The starting design is a nanobody modelled against a CHC2-type zinc finger domain-containing protein from Alphaproteobacteria. Every structure and outcome here is a computational prediction, and nothing comes from an assay.

Target: MRKKYSYKKDIFQKGRAILERNHSSILPRILPGGKVIGNEYVATNPNRADKHLGSFKFNLRTGKWCEFAEGIGGNDIISFYAYLSRKSQKEALLELLDIIGERI

Starting nanobody: QVQLVETGGGLVQAGGSLRLSCAASGSTSSILLMGWFRQAPGKEREFVATIFWSDGDAYYADSVKGRFTISRDNGKNMVYLQMHSLKPEDTAIYYCAAKLKTGGGFWPGWDYWGQGTQVTVSS

Co-folded model of the target and the binder:
Amino acid sequence: MRKKYSYKKDIFQKGRAILERNHSSILPRILPGGKVIGNEYVATNPNRADKHLGSFKFNLRTGKWCEFAEGIGGNDIISFYAYLSRKSQKEALLELLDIIGERI
Amino acid sequence: QVQLVETGGGLVQAGGSLRLSCAASGSTSSILLMGWFRQAPGKEREFVATIFWSDGDAYYADSVKGRFTISRDNGKNMVYLQMHSLKPEDTAIYYCAAKLKTGGGFWPGWDYWGQGTQVTVSS
Repeated sequence: MRKKYSYKKDIFQKGRAILERNHSSILPRILPGGKVIGNEYVATNPNRADKHLGSFKFNLRTGKWCEFAEGIGGNDIISFYAYLSRKSQKEALLELLDIIGERI
Repeated sequence: QVQLVETGGGLVQAGGSLRLSCAASGSTSSILLMGWFRQAPGKEREFVATIFWSDGDAYYADSVKGRFTISRDNGKNMVYLQMHSLKPEDTAIYYCAAKLKTGGGFWPGWDYWGQGTQVTVSS
């Protein structure tokens, strides 16, 4: 079995802690083509036709992010990936952990 | 169950300043984000600024960066948009919006919206 998650514990809190240490490696894999400007990963939103650079900003230190066409944002990479991939936060968490080869 | 009411709109000359206010009431303890949006006639609604309720970190659309400042007062449940160096292209109805913290579901949009306040910038 490749991964096993315990539903008896807060997997979001544990997963968030693991993922926080890996923002810089994850961001180019889930949203390629961005640039790092200061502490932020800046990229176009691939789900939009306008392809404007700066449509997403993700703060690599804090995990806070914003999508600038809709003004929506969140405070961790799980919510970011859920928004980007149009999946539930649980699905996003599990996929992110799988991307970095981690178990909780 | 959050209600949002914008005030402070009006007519102003280009180069002028205006301050919008948004009063939040109801179940405000679960707010994650507050934001300002605008919609000009015949155009799609456009993001202006977003603020994190907990610590005041903010993001701005490129078109307003350096001219507009979003701020909040948690004690009064207020969000403000201070606008400087206004241009005719800033003319729009300005809307306040709120995004709540959620318990693990997919929530792609803003949860609550105000009715809007008109800002008109004359040349």

Residues are numbered sequentially along each chain, not by an antibody scheme. The binder sits mainly on the target's stretch from Lys64 to Gly74, where two strands are joined by a loop. From CDR1, Leu33 rests on the target's Ile72 and Gly73. From CDR2, Thr50 hydrogen-bonds to the backbone of Gly71, Phe52 lies against Lys64 and Gly74, Asp55 and Asp57 form salt bridges with Lys64, and Tyr59 covers Cys66 and Phe68.

From CDR3, Lys99 leans on the target's Ile72, while Trp110 meets Gly71 and Ile72 and hydrogen-bonds to the backbone of Glu70. In the framework, Phe37 touches the target's Glu70, Phe47 touches Phe68 and Gly71, and Lys65 sits near the like-charged Lys57. Each round makes replacements in the template, the best design so far, and is judged against it.

Are F106W and P108T together an upgrade over the template for binding? Yes, they are predicted to be an upgrade. In CDR3, Phe106 only grazes the target's Ala82, Tyr83, Lys87 and Ser88, whereas Trp106 settles against Trp65, Gly74 and the helical residues Ser79, Tyr83 and Gln89. The binder's Pro108 brushes Ile72 and Tyr83, and Thr108 makes no lasting contact. The larger ring plausibly fills the space between strands and helices, but losing proline could also help by freeing the loop, so neither replacement can take the credit alone. Both enter the template.

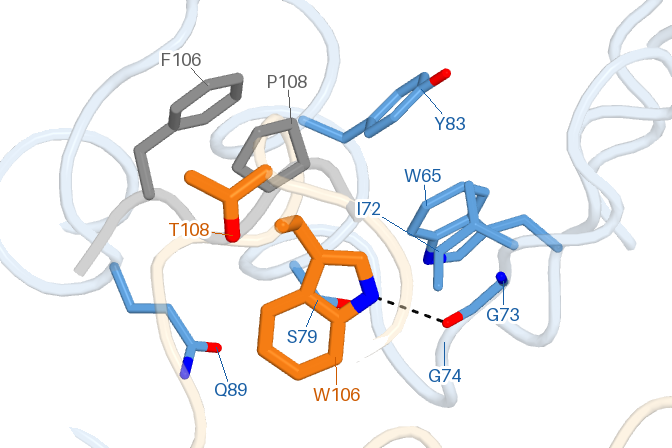
F106W and P108T near the target's Trp65, Ser79, Tyr83 and Gln89, with old side chains gray, new ones orange and target residues blue. Dashes in these pictures mark polar contacts in a single prediction; only those that persist from model to model count as bonds in the text.

Is L33I worth making? Not for binding, where no change is expected. Isoleucine at this CDR1 position rests on the target's Ile72 and Gly73 just as leucine does. The two are equally large and nonpolar, and the site seems to accept either branching pattern. The template keeps Leu33.

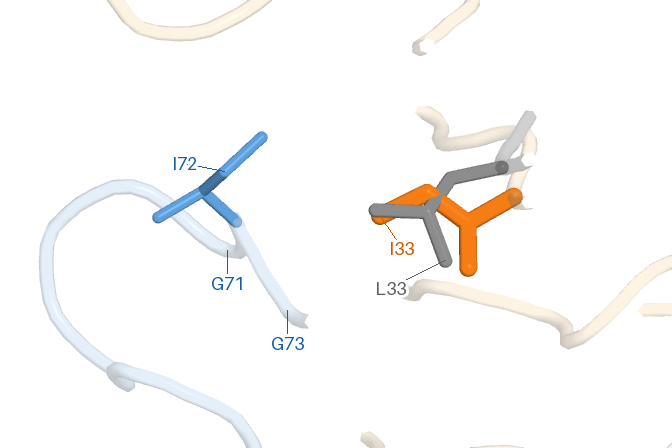
L33I beside the target's Gly71, Ile72 and Gly73.

Will the target be bound less tightly after L33V? Yes, far less tightly, by prediction. With valine replacing the leucine that covers the target's Ile72 and Gly73, the binder has no reliable placement. Since isoleucine is tolerated and branches at the same atom, the likely problem is that valine is one carbon smaller and falls short of the strand.

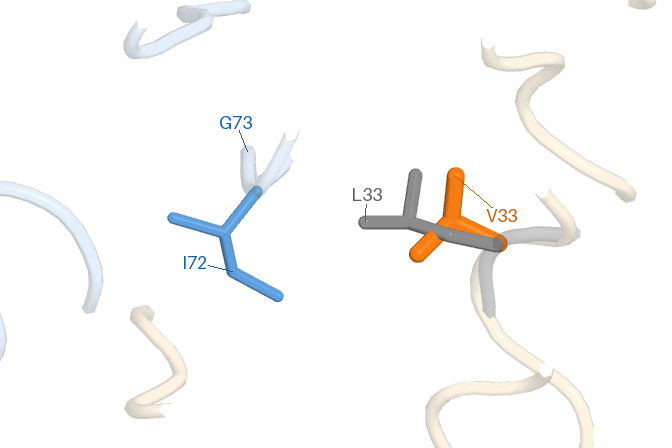
L33V with the target's Ile72 and Gly73.

Does F52G improve on the template? No, it is predicted to be a large downgrade. In the template, Phe52 of CDR2 lies across the target's Lys64, Gly74 and Asn75, and with glycine no convincing complex forms. A flat ring suits the exposed backbone of a target glycine and the carbon chain of a lysine. Removing it probably leaves a gap and loosens the loop.

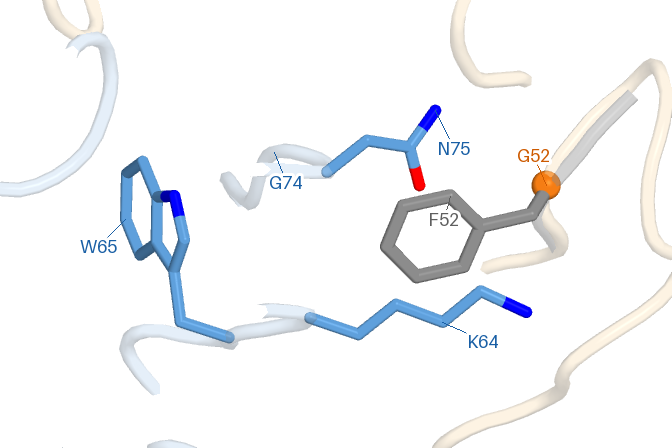
F52G near the target's Lys64, Trp65, Gly74 and Asn75.

Would F52D be worthwhile? Probably not, as binding is predicted to fall steeply. Aspartate could in principle pair with the target's Lys64, yet the variant finds no dependable pose. The binder's Asp55 and Asp57 already serve that lysine, and a short, charged group seems a poor substitute for a ring spanning Lys64, Gly74 and Asn75.

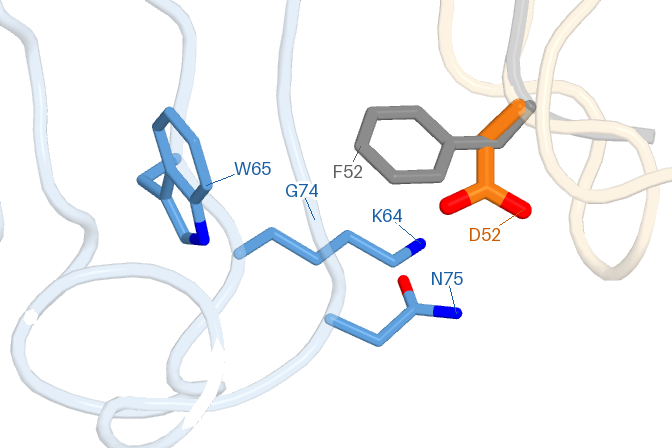
F52D shown with the target's Lys64, Trp65, Gly74 and Asn75.

Does L33T loosen the hold on the target? Yes, the predicted hold is much weaker. Threonine is about the size of valine, and again the modelled binder loses its clear seat on the target's Ile72 and Gly73. Short reach would explain both results, and a hydroxyl offers little to the nonpolar Ile72. Leu33 stays.

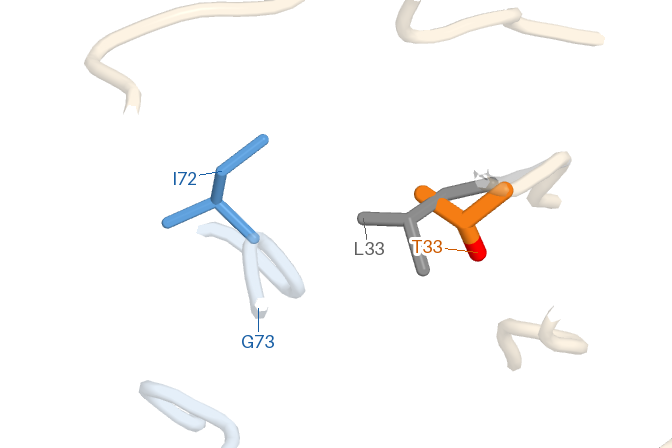
L33T next to the target's Ile72 and Gly73.

Is the pair F52L and W110N an upgrade? No, the prediction is a severe downgrade. The binder gives up the ring that covers the target's Lys64, Gly74 and Asn75, along with the CDR3 tryptophan that contacts Gly71 and Ile72 and bonds to the Glu70 backbone. No trustworthy pose remains. Both replacements shrink the available packing surface, but their shares of the loss cannot be separated.

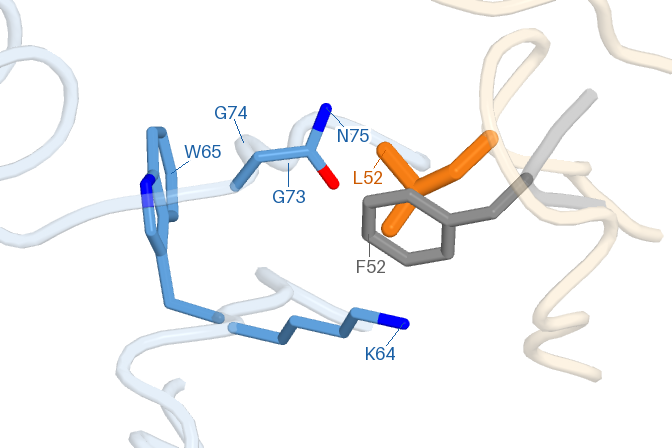
F52L among the target's Lys64, Trp65, Gly73, Gly74 and Asn75.

Is there anything to gain from D57S? Not in binding, which is expected to stay about level. Asp57 in CDR2 forms a salt bridge with the target's Lys64, while serine simply rests against that lysine, and the binder's Phe52 picks up Gly73. This charge appears dispensable, perhaps because Asp55 still pairs with Lys64. The template retains Asp57.

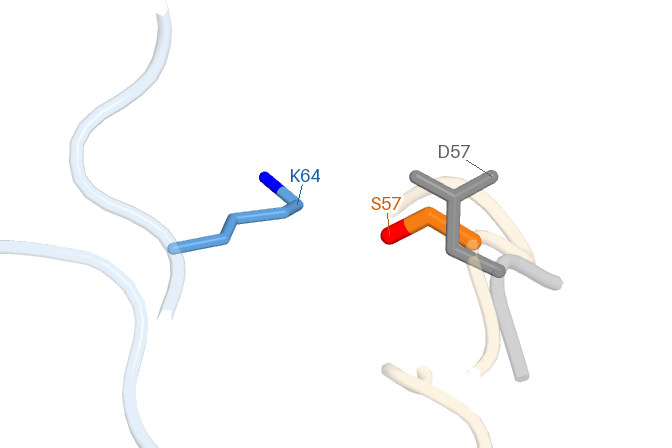
D57S beside the target's Lys64.

Will the target be held less tightly after Y59W? No, more tightly, according to the prediction. Tyr59 in CDR2 covers the target's Cys66 and Phe68. Tryptophan keeps those contacts and extends to Gly71, Ile72 and Gly73. Its broader ring system probably buries more of this largely nonpolar surface, where glycines let a flat group come close. Trp59 joins the template.

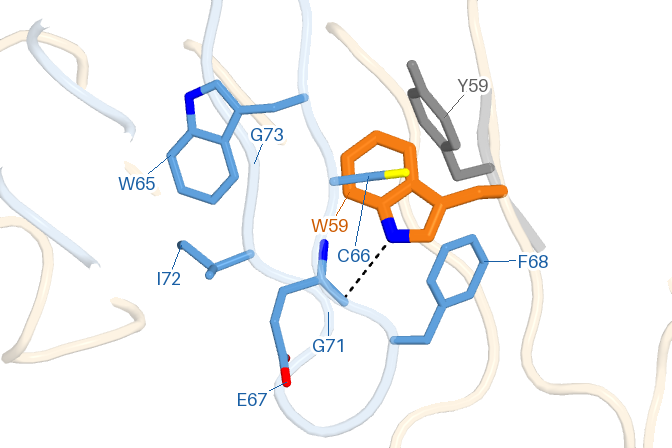
Y59W with the target's Cys66, Phe68, Gly71, Ile72 and Gly73.

Is K99Y a step up from the template? No, it is a long step down in predicted binding. Lys99 in CDR3 leans on the target's Ile72, and with tyrosine there the complex becomes uncertain. Lysine makes no salt bridge with the target here, so its value may lie in a slender, flexible chain that fits where a rigid ring does not.

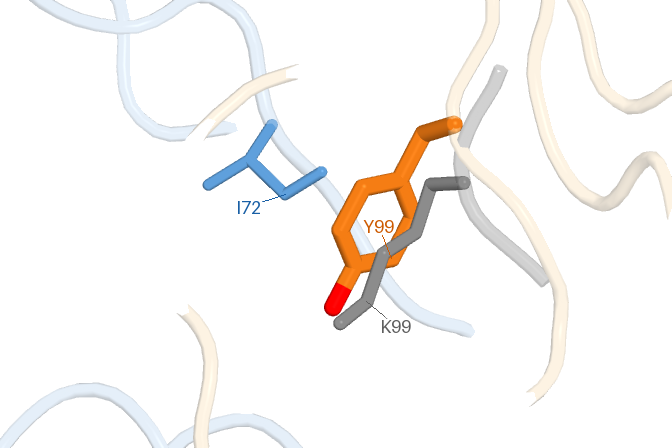
K99Y next to the target's Ile72.

Is K99V worth adopting? Probably not, since a large loss of binding is predicted. Valine might seem a natural partner for the target's Ile72, but it too leaves the binder without a settled pose. With both a ring and a short branched group faring badly, lysine's length and flexibility may matter, or its charge may support the binder's own structure. The single contact does not decide between these, and Lys99 remains.

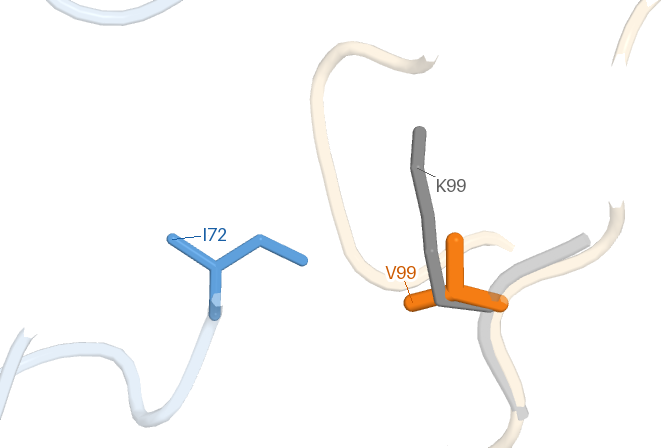
K99V alongside the target's Ile72.

Does G109P weaken the grip on the target? No, the modelled grip is about equally tight. Gly109 in CDR3 scarcely reaches the target's Ile72, and proline makes firmer contact with it. The added packing brings no clear benefit, possibly because it is small or is offset by constraining the loop. The template keeps glycine.

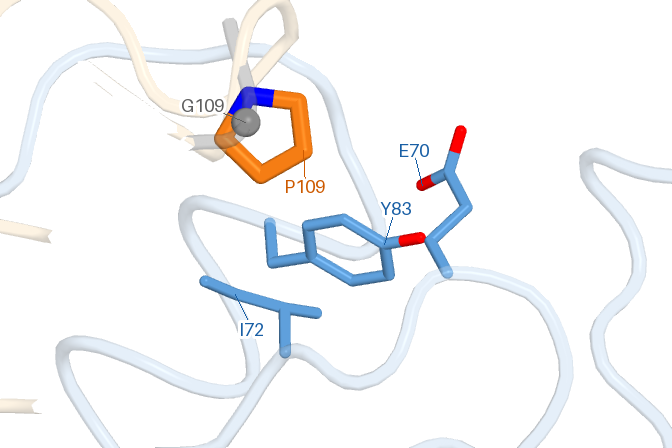
G109P near the target's Glu70, Ile72 and Tyr83.

Is F52Y an upgrade for binding? No, it is a predicted downgrade, though milder than those with glycine or aspartate. Tyrosine preserves the ring's contacts with the target's Lys64, Gly74 and Asn75 and adds hydrogen bonds to the backbones of Trp65 and Gly74. Meanwhile, the binder's Trp59 slips away from Gly71 and Ile72. The new bonds may not repay the cost of taking a hydroxyl out of water and making room for it, though the contacts leave the cause open. Phe52 stays.

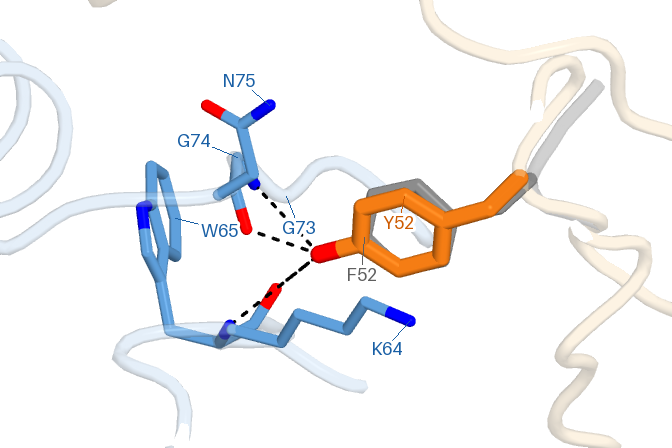
F52Y with the target's Lys64, Trp65, Gly74 and Asn75.

Would T50V pay off? Probably not, for binding is predicted to drop sharply. Thr50 in CDR2 hydrogen-bonds to the backbone of the target's Gly71, and the valine variant cannot be placed with confidence. Valine has nearly the same shape but a methyl in place of the hydroxyl, which suggests that the hydrogen bond is what matters.

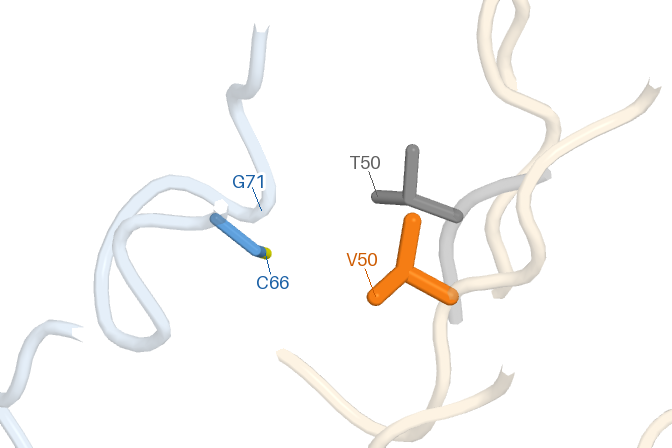
T50V beside the target's Cys66 and Gly71.

Will the target be bound less tightly after T50H? No, tighter binding is predicted. Histidine keeps threonine's hydrogen bond to the Gly71 backbone and also presses against the target's Cys66. Its neighbours adjust: Phe47 gains contact with the target's Cys66, Asp57 nestles against Lys64 and Trp59 reaches Lys57, while Leu33 loses Ile72 and Trp59 loses Gly71 and Ile72. A polar ring plausibly suits this spot because it supplies the bond that valine cannot while filling more space. His50 enters the template.

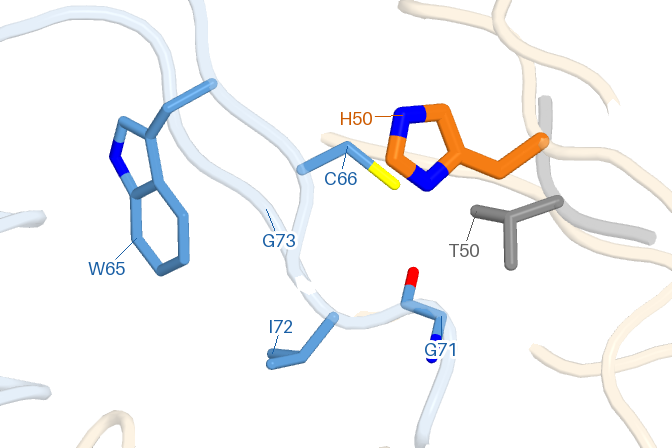
T50H among the target's Trp65, Cys66, Gly71, Ile72 and Gly73.

Does L32F upgrade the template? No, it is predicted to be a sideways move. Leu32 in CDR1 only skims the target's Gly73, Gly74 and Asn75. Phenylalanine lies properly against Gly74 and Asn75, and the binder's Leu33 regains Ile72. These extra contacts do not translate into a gain, perhaps because position 32 sits at the edge of the interface. Leu32 is kept.

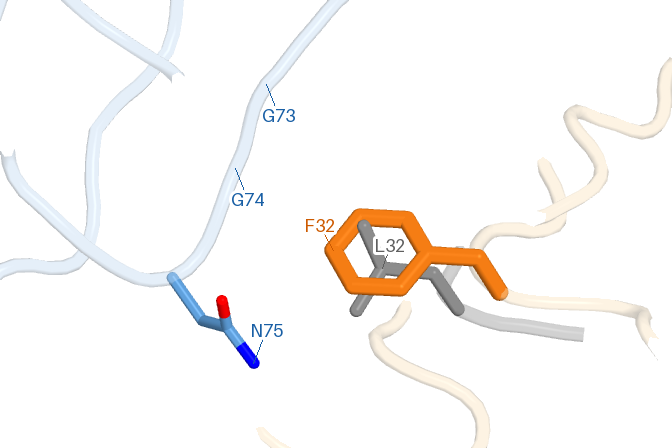
L32F near the target's Gly73, Gly74 and Asn75.

Are D55A and W106E worth making together? Probably not, as much weaker binding is expected. Alanine removes a salt bridge to the target's Lys64. Glutamate replaces the tryptophan that, in the current template, fits against Trp65, Ile72, Ser79, Tyr83 and Gln89 and hydrogen-bonds to the Gly73 backbone. The variant has no credible pose. Putting a charge into that partly aromatic niche looks costly, but the lost salt bridge may also contribute.

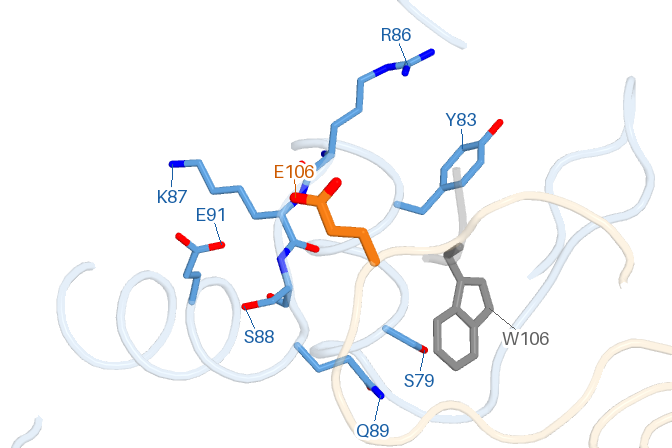
W106E with the target's Ser79, Tyr83, Arg86, Lys87 and Gln89.

Do L32G and F52L together make the target less tightly bound? Yes, far less tightly in the prediction. Glycine removes the binder's light touch on the target's Gly73, Gly74 and Asn75, leucine replaces the ring over Lys64, Gly74 and Asn75, and no well-defined complex results. The other replacements of Phe52 make F52L a natural suspect. However, it is never tested alone, and glycine could also unsettle CDR1.

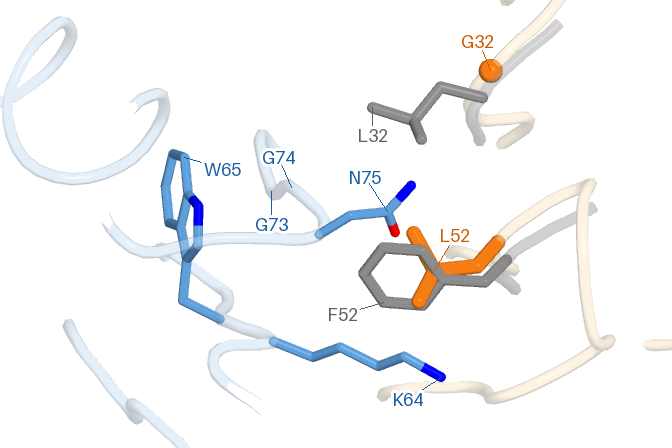
F52L and L32G near the target's Lys64, Gly73, Gly74 and Asn75.

The best design overall carries F106W, P108T, Y59W and T50H. It is predicted to bind far better than the start, with a confidently modelled interface.

Final nanobody: QVQLVETGGGLVQAGGSLRLSCAASGSTSSILLMGWFRQAPGKEREFVAHIFWSDGDAWYADSVKGRFTISRDNGKNMVYLQMHSLKPEDTAIYYCAAKLKTGGGWWTGWDYWGQGTQVTVSS

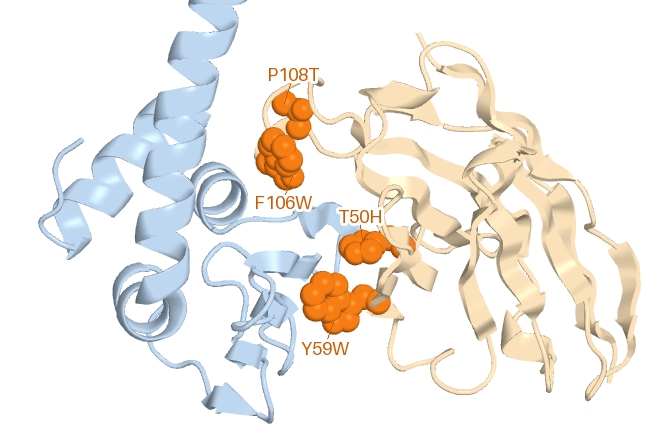
The whole final complex, with the target pale blue, the binder pale orange and the side chains that differ from the start as orange spheres.

On this target, the predictions favor broad rings laid over the glycine-rich strand and its surroundings, anchored by hydrogen bonds to the backbone. Binder position 50 needs a side chain that can bond to the target's Gly71, preferably histidine, which also reaches Cys66. Position 52 prefers phenylalanine over Lys64, Gly74 and Asn75, and position 59 prefers tryptophan over Cys66 and Phe68, where it ends up touching Glu40 and Lys57 too. Position 33 wants leucine or isoleucine against Gly73, and position 99 does best with lysine against Ile72.

The favored design also has Trp106 between the target's Trp65 and Tyr83, Trp110 at the Glu70 backbone and Asp55 paired with Lys64, although these positions are only ever changed alongside others. Its Phe37, Phe47 and Trp107 add packing but go untested. Positions 32, 57 and 109 each accept the one replacement tried alone there, without benefit.

The predictions argue against shortening position 33, removing or hydroxylating the ring at 52, losing the hydrogen bond at 50, and putting tyrosine or valine at 99. They also show that an extra contact or hydrogen bond does not by itself make a better design.